A surface that mixes exposed aromatic and aliphatic side chains with charges of both signs sets a binder two tasks: covering the nonpolar patches and satisfying the polar groups between them. The site considered here, on a DUF4157 domain-containing protein from Vibrio, is such a surface. All structures and binding effects described are computed, and none has been tested experimentally.

The target sequence is: MALKTLIVTALVCASFSSFAQTTLTFLDSHRAAAQLSRNDDFMQRLSQFDMESRMKTIDHVIKPEFKRFIRHNTLDWTEQDRAYVNQAYAELKQELDKYPLDLPHSINMILTTGAEEGTAAYTRGKAIILQRDKLVLGNELKRIMAHEIFHIYTRHNLAKKDELYQSIGFDYVGEIEFPDDLEDRKITNPDAPLNDYAILVEYNQQPVWAMPILYSVSEKYDLDKGGEFFNYLLFKFLIVADKEGNWTYDDDHPLIVDRSELNGFLEQVGYNTNYIIHPEEILADNFALLILNTQPVNSPEVIAKMKRILMN

The starting 71-residue minibinder is: FFFLGKVEIKLSKDGKTAKVFFTKPGKGDTLKRKFEAENFDKKTFKKLFKKLLDNNENLAFFSTVFEEFDE

This is the structural model for those sequences.
Amino acid sequence: MALKTLIVTALVCASFSSFAQTTLTFLDSHRAAAQLSRNDDFMQRLSQFDMESRMKTIDHVIKPEFKRFIRHNTLDWTEQDRAYVNQAYAELKQELDKYPLDLPHSINMILTTGAEEGTAAYTRGKAIILQRDKLVLGNELKRIMAHEIFHIYTRHNLAKKDELYQSIGFDYVGEIEFPDDLEDRKITNPDAPLNDYAILVEYNQQPVWAMPILYSVSEKYDLDKGGEFFNYLLFKFLIVADKEGNWTYDDDHPLIVDRSELNGFLEQVGYNTNYIIHPEEILADNFALLILNTQPVNSPEVIAKMKRILMN
Amino acid sequence: FFFLGKVEIKLSKDGKTAKVFFTKPGKGDTLKRKFEAENFDKKTFKKLFKKLLDNNENLAFFSTVFEEFDE
Repeated sequence: MALKTLIVTALVCASFSSFAQTTLTFLDSHRAAAQLSRNDDFMQRLSQFDMESRMKTIDHVIKPEFKRFIRHNTLDWTEQDRAYVNQAYAELKQELDKYPLDLPHSINMILTTGAEEGTAAYTRGKAIILQRDKLVLGNELKRIMAHEIFHIYTRHNLAKKDELYQSIGFDYVGEIEFPDDLEDRKITNPDAPLNDYAILVEYNQQPVWAMPILYSVSEKYDLDKGGEFFNYLLFKFLIVADKEGNWTYDDDHPLIVDRSELNGFLEQVGYNTNYIIHPEEILADNFALLILNTQPVNSPEVIAKMKRILMN
Repeated sequence: FFFLGKVEIKLSKDGKTAKVFFTKPGKGDTLKRKFEAENFDKKTFKKLFKKLLDNNENLAFFSTVFEEFDE
């Protein structure tokens, strides 16, 4: 339908304003502490090693102690801190607005010391957690924020999450119980706290479904070695099978293999990122490449599939 | 968790070796690894990438920017 310029201008403005508009809400230390203490998917799945290694202790940690530790690490935003984030977001929003992304009306911004998560940036719920040393001019902060915004997008859009995961070969299998002998050593990623997707690959020339899992090389934090929790990470694959509609494995003899023993993994997830511990992280890095218009990429087909999914 | 790292690939003049450098976040440490790549070119990047991951499992834990340069 052709419309007059004045009427079209008013309708076009209304049409553009109907796109999702997401603002940033900067939480002070008290509100940040309250949000990070919530018993969300991350908090519910913490192992003993998750808590002990972040607190750098060999002593048994109970969840109330861990929550207090997190609350002790939240910070207030200064005007300058907020200015870095707002500048980066204004630039990102120009690119994000090219896609009909269904995002929450507000994203909470939380500032921490980083001690609670090995100095990493991360996502919890609808919140992005940053550390002051990440607040710089240039593409670094934009890349971090694009990556973390993707985690909020997938949490807000489960159907799109499933399509995106399938575009790199991962299918939903339901949450799998961690192997009993490894439960206390499990490492939980706040960005991807569930183990509920698997990829079809080849192991010893047989097709198998493989689920990425993270756990510690040791049962306890090593006071002599020290370091952050991620220095203890093992990235392996748990082989799972569909048994009468229920995905499972033999917990008495779990088959856990290295990525290098699998054929077909890299061919499916692509070669655009080395950060491959979980489909959520693979896709978040590819999203950052897309939003930042990074060229060239080694697997342009992954970006093209993502672009099509995000546009529809 | 998101850890931003950096990987630099510096090719030798004869094209037979590549020096791979990456910087871990959080400590400011720079890890230097020498990796030899025979007949390195664009067609072999996927093989190089796989070899890097196979021999440096910790690379899977960091989001990195790959920088390539001419000699």

Each binder mutant is compared with its parent sequence, the best design so far.

The first mutation, Lys46Arg, replaces a lysine in the binder's first helix that rests against target Tyr271. The prediction is a better binder, and the mutation is kept. Arginine preserves that contact while adding a hydrogen bond to Asn298 and a salt bridge to Glu301, probably because its guanidinium group can serve several acceptors at once.

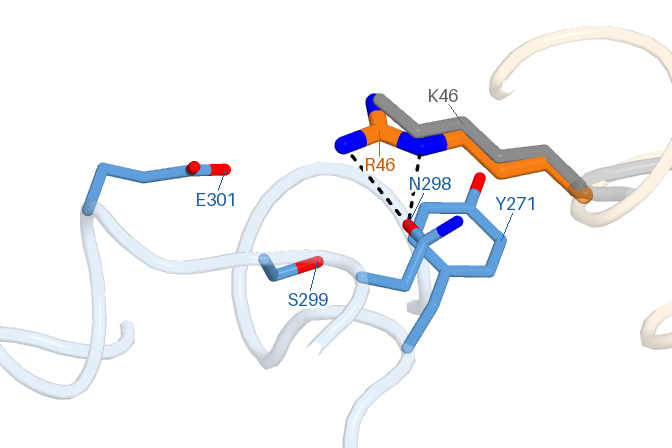
Lys46Arg, with the old side chain gray, the new one orange, and target Tyr271, Asn298, Ser299 and Glu301 blue. Only one of the repeated predictions is pictured each time, with dashes for its possible hydrogen bonds; the description keeps to bonds found in a majority of the models.

Phe49Tyr and Phe61Asn alter two rings, the former lying against target Leu266, Tyr271, Thr273 and Asn274, the latter against Leu233, Phe235 and Ile277. In the model, the pair appears to impair binding severely. Tyr49 adds a hydrogen bond to the Thr273 backbone, but Asn61 leaves its hydrophobic partners and the binder shifts. Lost nonpolar burial is the likelier cause.

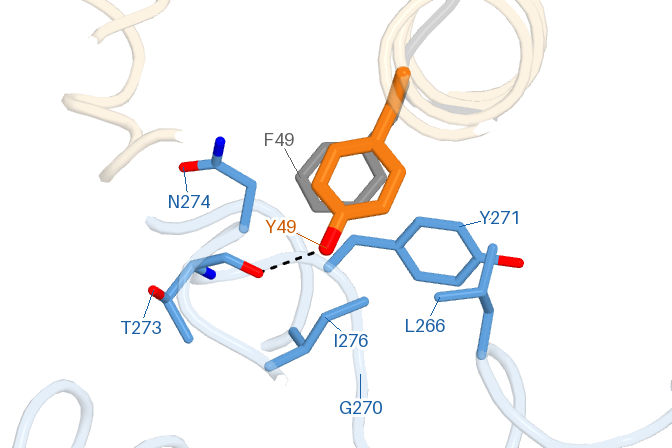
Phe49Tyr beside target Leu266, Tyr271, Thr273 and Asn274.

Leu31Phe enlarges a strand residue with no stable target contact. This mutant is predicted to engage the target less tightly than the parent sequence does. Phenylalanine finds no partner either, while binder Phe1 loses target Leu214 and binder Ser63 loses target Asp285, suggesting an indirect effect.

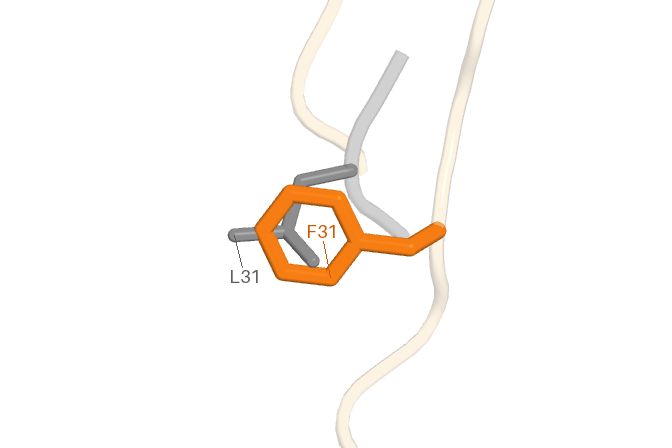
Leu31Phe, with no target residue near enough to draw.

Asn58Lys changes a second-helix residue that also lacks a steady partner. The mutant is computed to be a worse binder than the parent sequence. Lysine hydrogen-bonds to the target backbone at Asn231 and Leu233, but binder Phe1 and Phe3 lose some hydrophobic packing, which may outweigh the gain.

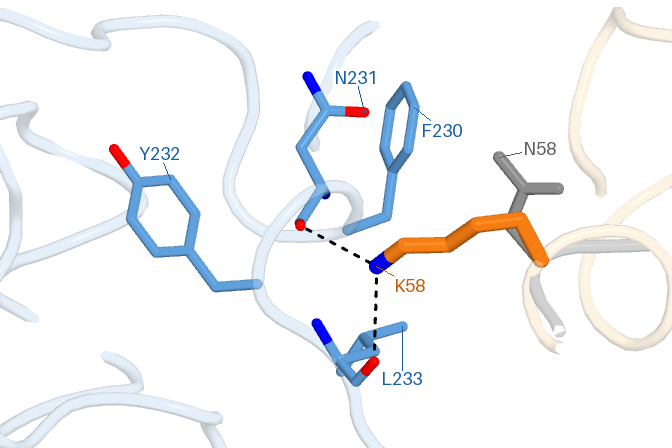
Asn58Lys beside target Phe230, Asn231, Tyr232 and Leu233.

Leu4His, Pro25Tyr and Asp54Tyr replace residues that respectively touch target Lys134, touch Phe230 and form a salt bridge with Arg259. The expected result is a far worse binder. No reliable bound arrangement emerges, so the new contacts are unknown, although removing the salt bridge plausibly contributes.

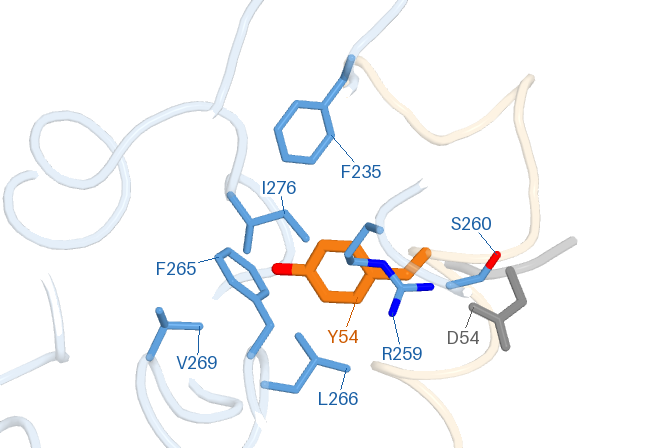
Asp54Tyr, laid onto the parent's pose, near target Arg259, Ser260 and Leu266.

Lys6Arg and Phe40Ile affect a strand and a loop position, neither in lasting contact with the target. Together they appear to impair modeled binding. The new residues remain unengaged, and binder Phe1, Phe2 and Leu4 lose some packing, for reasons the contacts do not reveal.

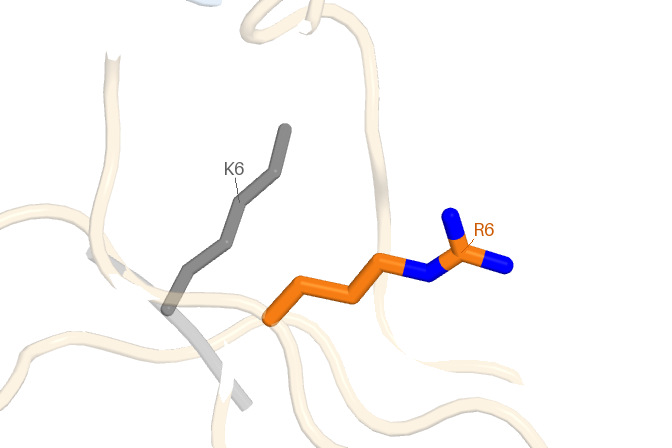
Lys6Arg, with no target residue near enough to draw.

Asp54Glu lengthens the first-helix carboxylate that pairs with target Arg259. The binder bearing it is predicted to hold the target far less tightly than the parent sequence does. Glutamate only grazes Arg259, Ser260 and Leu266, and the salt bridge disappears. Since charge is conserved, the pairing seems to depend on aspartate's shorter reach.

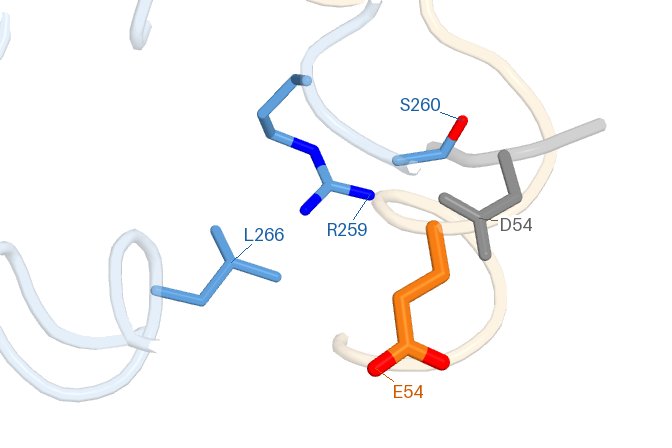
Asp54Glu beside target Arg259, Ser260 and Leu266.

Phe1Met and Phe2Leu alter the binder's amino terminus. Phe1 lies against target Asn189, Pro190, Leu214, Phe229 and Ile277, its backbone bonding to Asn189, Asp191, Tyr275 and Glu281, while Phe2 contacts Ala121, Arg143, Ile144 and His147. This mutant is a worse predicted binder than the parent sequence. Met1 retains only the Asp191 bond, and Leu2 merely brushes Tyr275. Ring packing may be what positions the terminal backbone for hydrogen bonding.

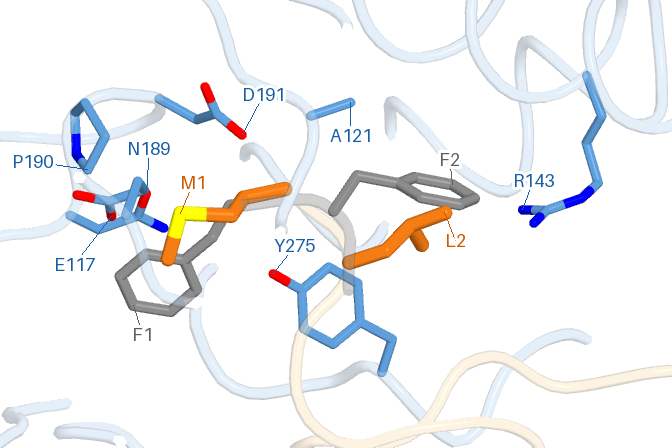
Phe1Met and Phe2Leu near target Ala121, Asn189, Asp191 and Tyr275.

Ser63Asp replaces a loop serine that hydrogen-bonds to target Arg143 and Asp285. The calculation points to a worse binder. Aspartate forms a salt bridge with Arg143 but brings its charge close to Asp285. A hydroxyl, able to donate and accept hydrogen bonds, probably suits these mixed charges better.

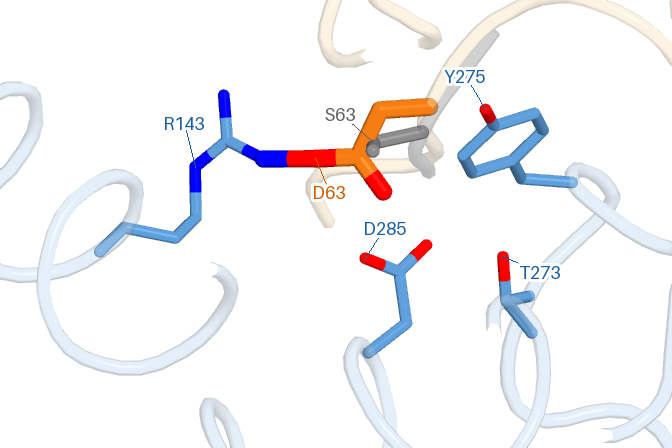
Ser63Asp beside target Arg143, Tyr275 and Asp285.

Leu59Ser changes a second-helix residue whose backbone bonds to target Asn274. It appears to have essentially no effect on predicted binding and is not adopted. Serine makes only glancing contact with Asn274, and the tolerance suggests that the leucine side chain contributes little.

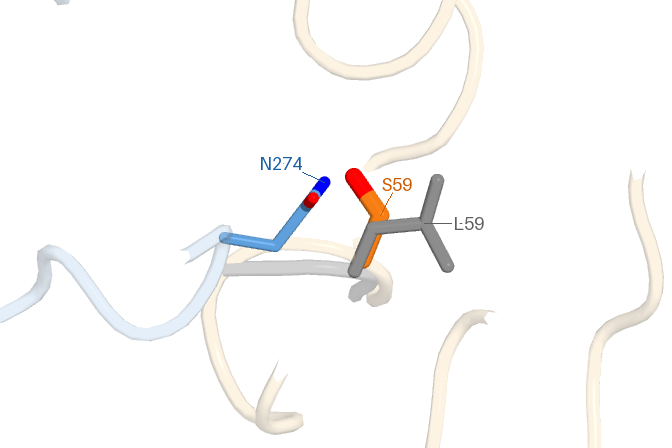
Leu59Ser beside target Asn274.

Phe61Leu and Phe62Gly remove adjacent rings. Phe61 covers target Leu233, Phe235 and Ile277, and the Phe62 backbone bonds to Asn274 and Tyr275. The mutant is expected to bind less tightly than the parent sequence. Both replacements scarcely reach the target, and binder Ala60 loses its hold on target Phe235 and Ile276. Reduced bulk and glycine's flexibility could each loosen this segment.

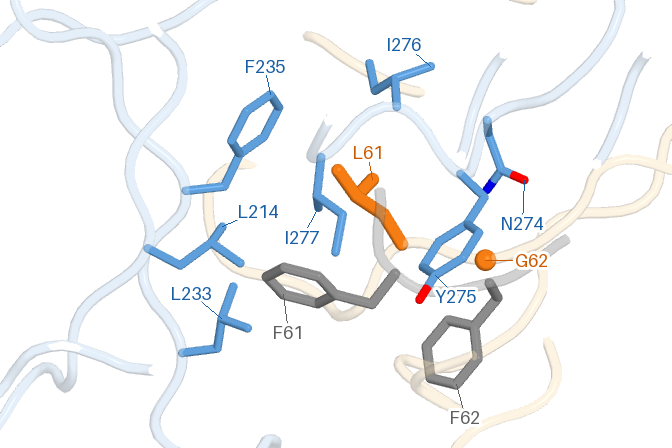
Phe61Leu and Phe62Gly near target Leu233, Phe235, Tyr275 and Ile277.

Phe1His, Leu4Arg and Asp54Gln alter the terminal ring beside target Phe229, the leucine touching Lys134 and the charge paired with Arg259. The mutant is computed to be a far worse binder than the parent sequence. It cannot be placed confidently on the target, perhaps because two separate anchors are disturbed together.

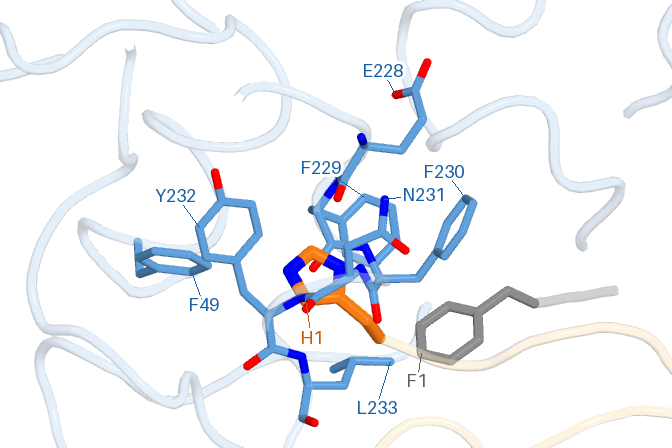
Phe1His, laid onto the parent's pose, near target Phe229, Phe230 and Leu233.

Lys50Trp and Phe61Trp put indoles where lysine touches target Leu266 and phenylalanine touches Leu233, Phe235 and Ile277. The prediction is a worse binder. Trp50 spreads across Leu266, Tyr271, Thr273 and Asn274, but Trp61 trades Phe235 and Ile277 for Phe230, and binder Phe1 loses contacts. The larger ring may fit position 61 poorly, though neither mutation is tested alone.

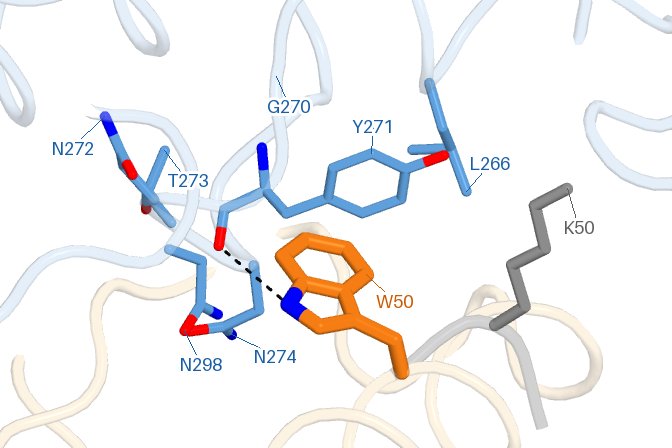
Lys50Trp beside target Leu266, Tyr271, Thr273 and Asn274.

Lys6Arg, Leu11Ile and Lys42Gln change two strand residues without steady partners and a helical lysine that skims target Asn298 and Pro300. The combination appears to improve modeled binding and becomes the parent sequence. Gln42 hydrogen-bonds to the Asn298 backbone, Arg6 lightly touches Glu140 and Arg143, and Ile11 stays unengaged. The amide's new bond is a plausible explanation, but credit cannot be apportioned.

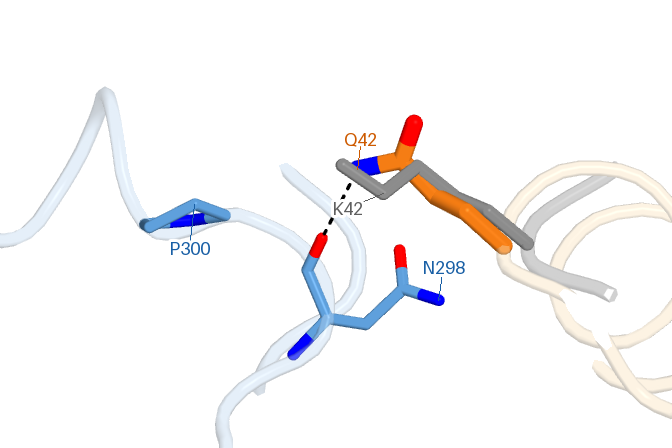
Lys42Gln beside target Asn298 and Pro300.

Phe2Leu and Asn56Phe replace the ring lying against target Ala121, Ile144 and His147 and a loop residue with no stable contact. The mutant is predicted to engage the target less tightly than the new parent sequence does. Leu2 keeps those partners and adds Tyr275, while Phe56 finds none. These contacts leave the decline unexplained, although an unpartnered ring may carry a cost.

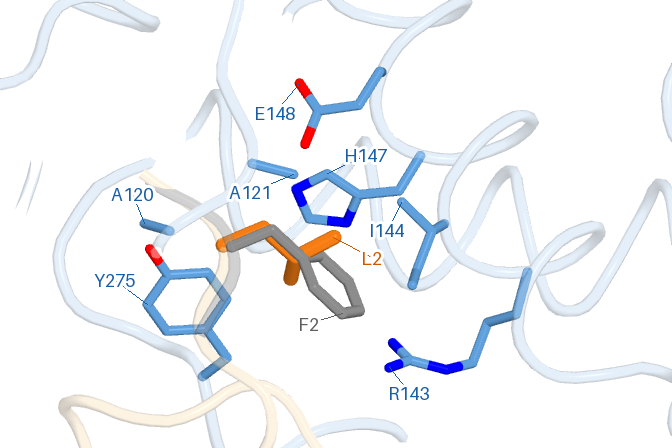
Phe2Leu beside target Ala121, Ile144, His147 and Tyr275.

Phe45Ile and Ser63Asp alter a helical ring resting on target Asn298 and the serine bridging Arg143 and Asp285. This mutant is a worse predicted binder than the parent sequence. Ile45 hardly reaches Asn298, and Asp63 again pairs with Arg143 while approaching a target carboxylate, this time Glu140. Repulsion and lost packing may both contribute.

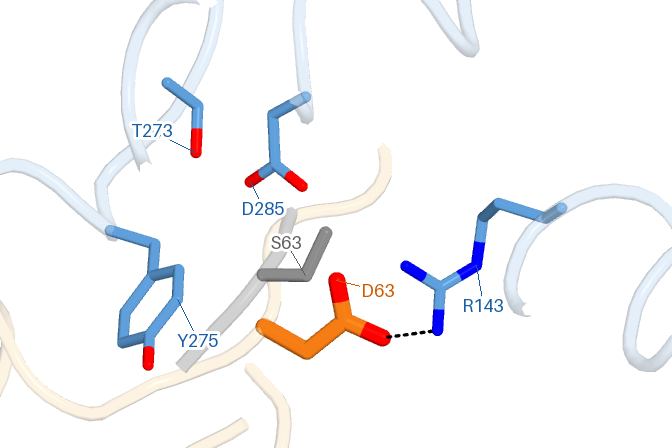
Ser63Asp near target Arg143, Thr273, Tyr275 and Asp285.

Phe2Leu and Leu4Gly shrink the residue on target Ala121, Ile144 and His147 and delete the side chain touching Lys134. The calculation points to a better binder, and both mutations are kept. Leu2 again preserves its packing and its backbone bond to Ala121 while adding Tyr275, and Gly4 has no steady partner. Binder Phe1 also gains target Ile187. Because Leu2 occurs in two mutants predicted to be weaker, its value seems to depend on context, with glycine perhaps letting the terminus settle.

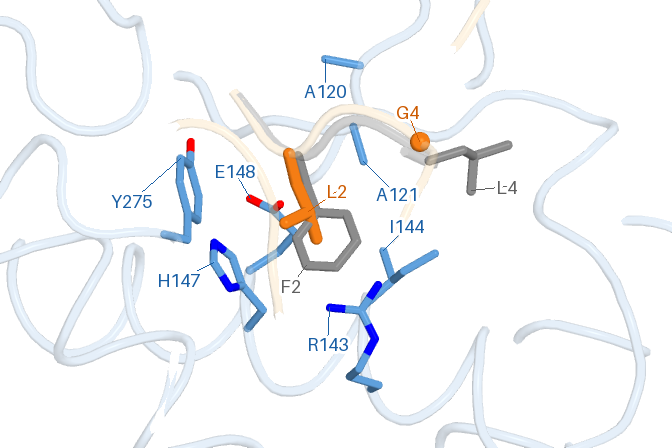
Phe2Leu and Leu4Gly near target Ala121, Ile144, His147 and Tyr275.

The best design overall therefore carries Phe2Leu, Leu4Gly, Lys6Arg, Leu11Ile, Lys42Gln and Lys46Arg. Its interface is modeled with confidence, and it is predicted to bind far better than the starting design.

Its sequence is: FLFGGRVEIKISKDGKTAKVFFTKPGKGDTLKRKFEAENFDQKTFRKLFKKLLDNNENLAFFSTVFEEFDE

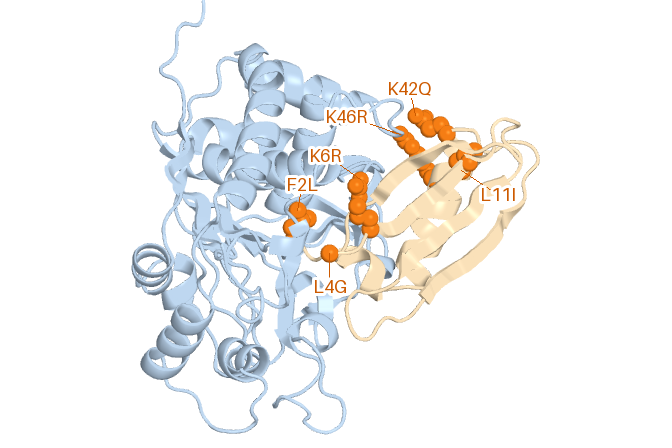
The final complex, with the target pale blue, the binder pale orange and side chains that differ from the start as orange spheres.

The predictions favor a binder that combines fitted hydrophobic anchors with precisely placed polar groups. At the amino terminus, Phe1 packs among target Pro190, Leu214, Phe229 and Ile277, Phe3 covers target Phe229 and Phe230, and leucine serves at position 2 when accompanied by Gly4. Binder Phe49 and Leu53 lie along the target stretch from Leu266 to Ile276, while position 61 appears best as phenylalanine against target Leu233, Phe235 and Ile277. The clearest polar preferences, each supported by a single mutation, are arginine at 46 for target Asn298 and Glu301, aspartate at 54 for target Arg259, and neutral serine at 63 between target Arg143 and Asp285. Binder Gln42 and Arg6 may add support through target Asn298 and Glu140. The predictions discourage lengthening or neutralizing Asp54, placing a negative charge at 63, replacing the rings at 1 and 61, and gaining peripheral contacts at the expense of amino-terminal packing.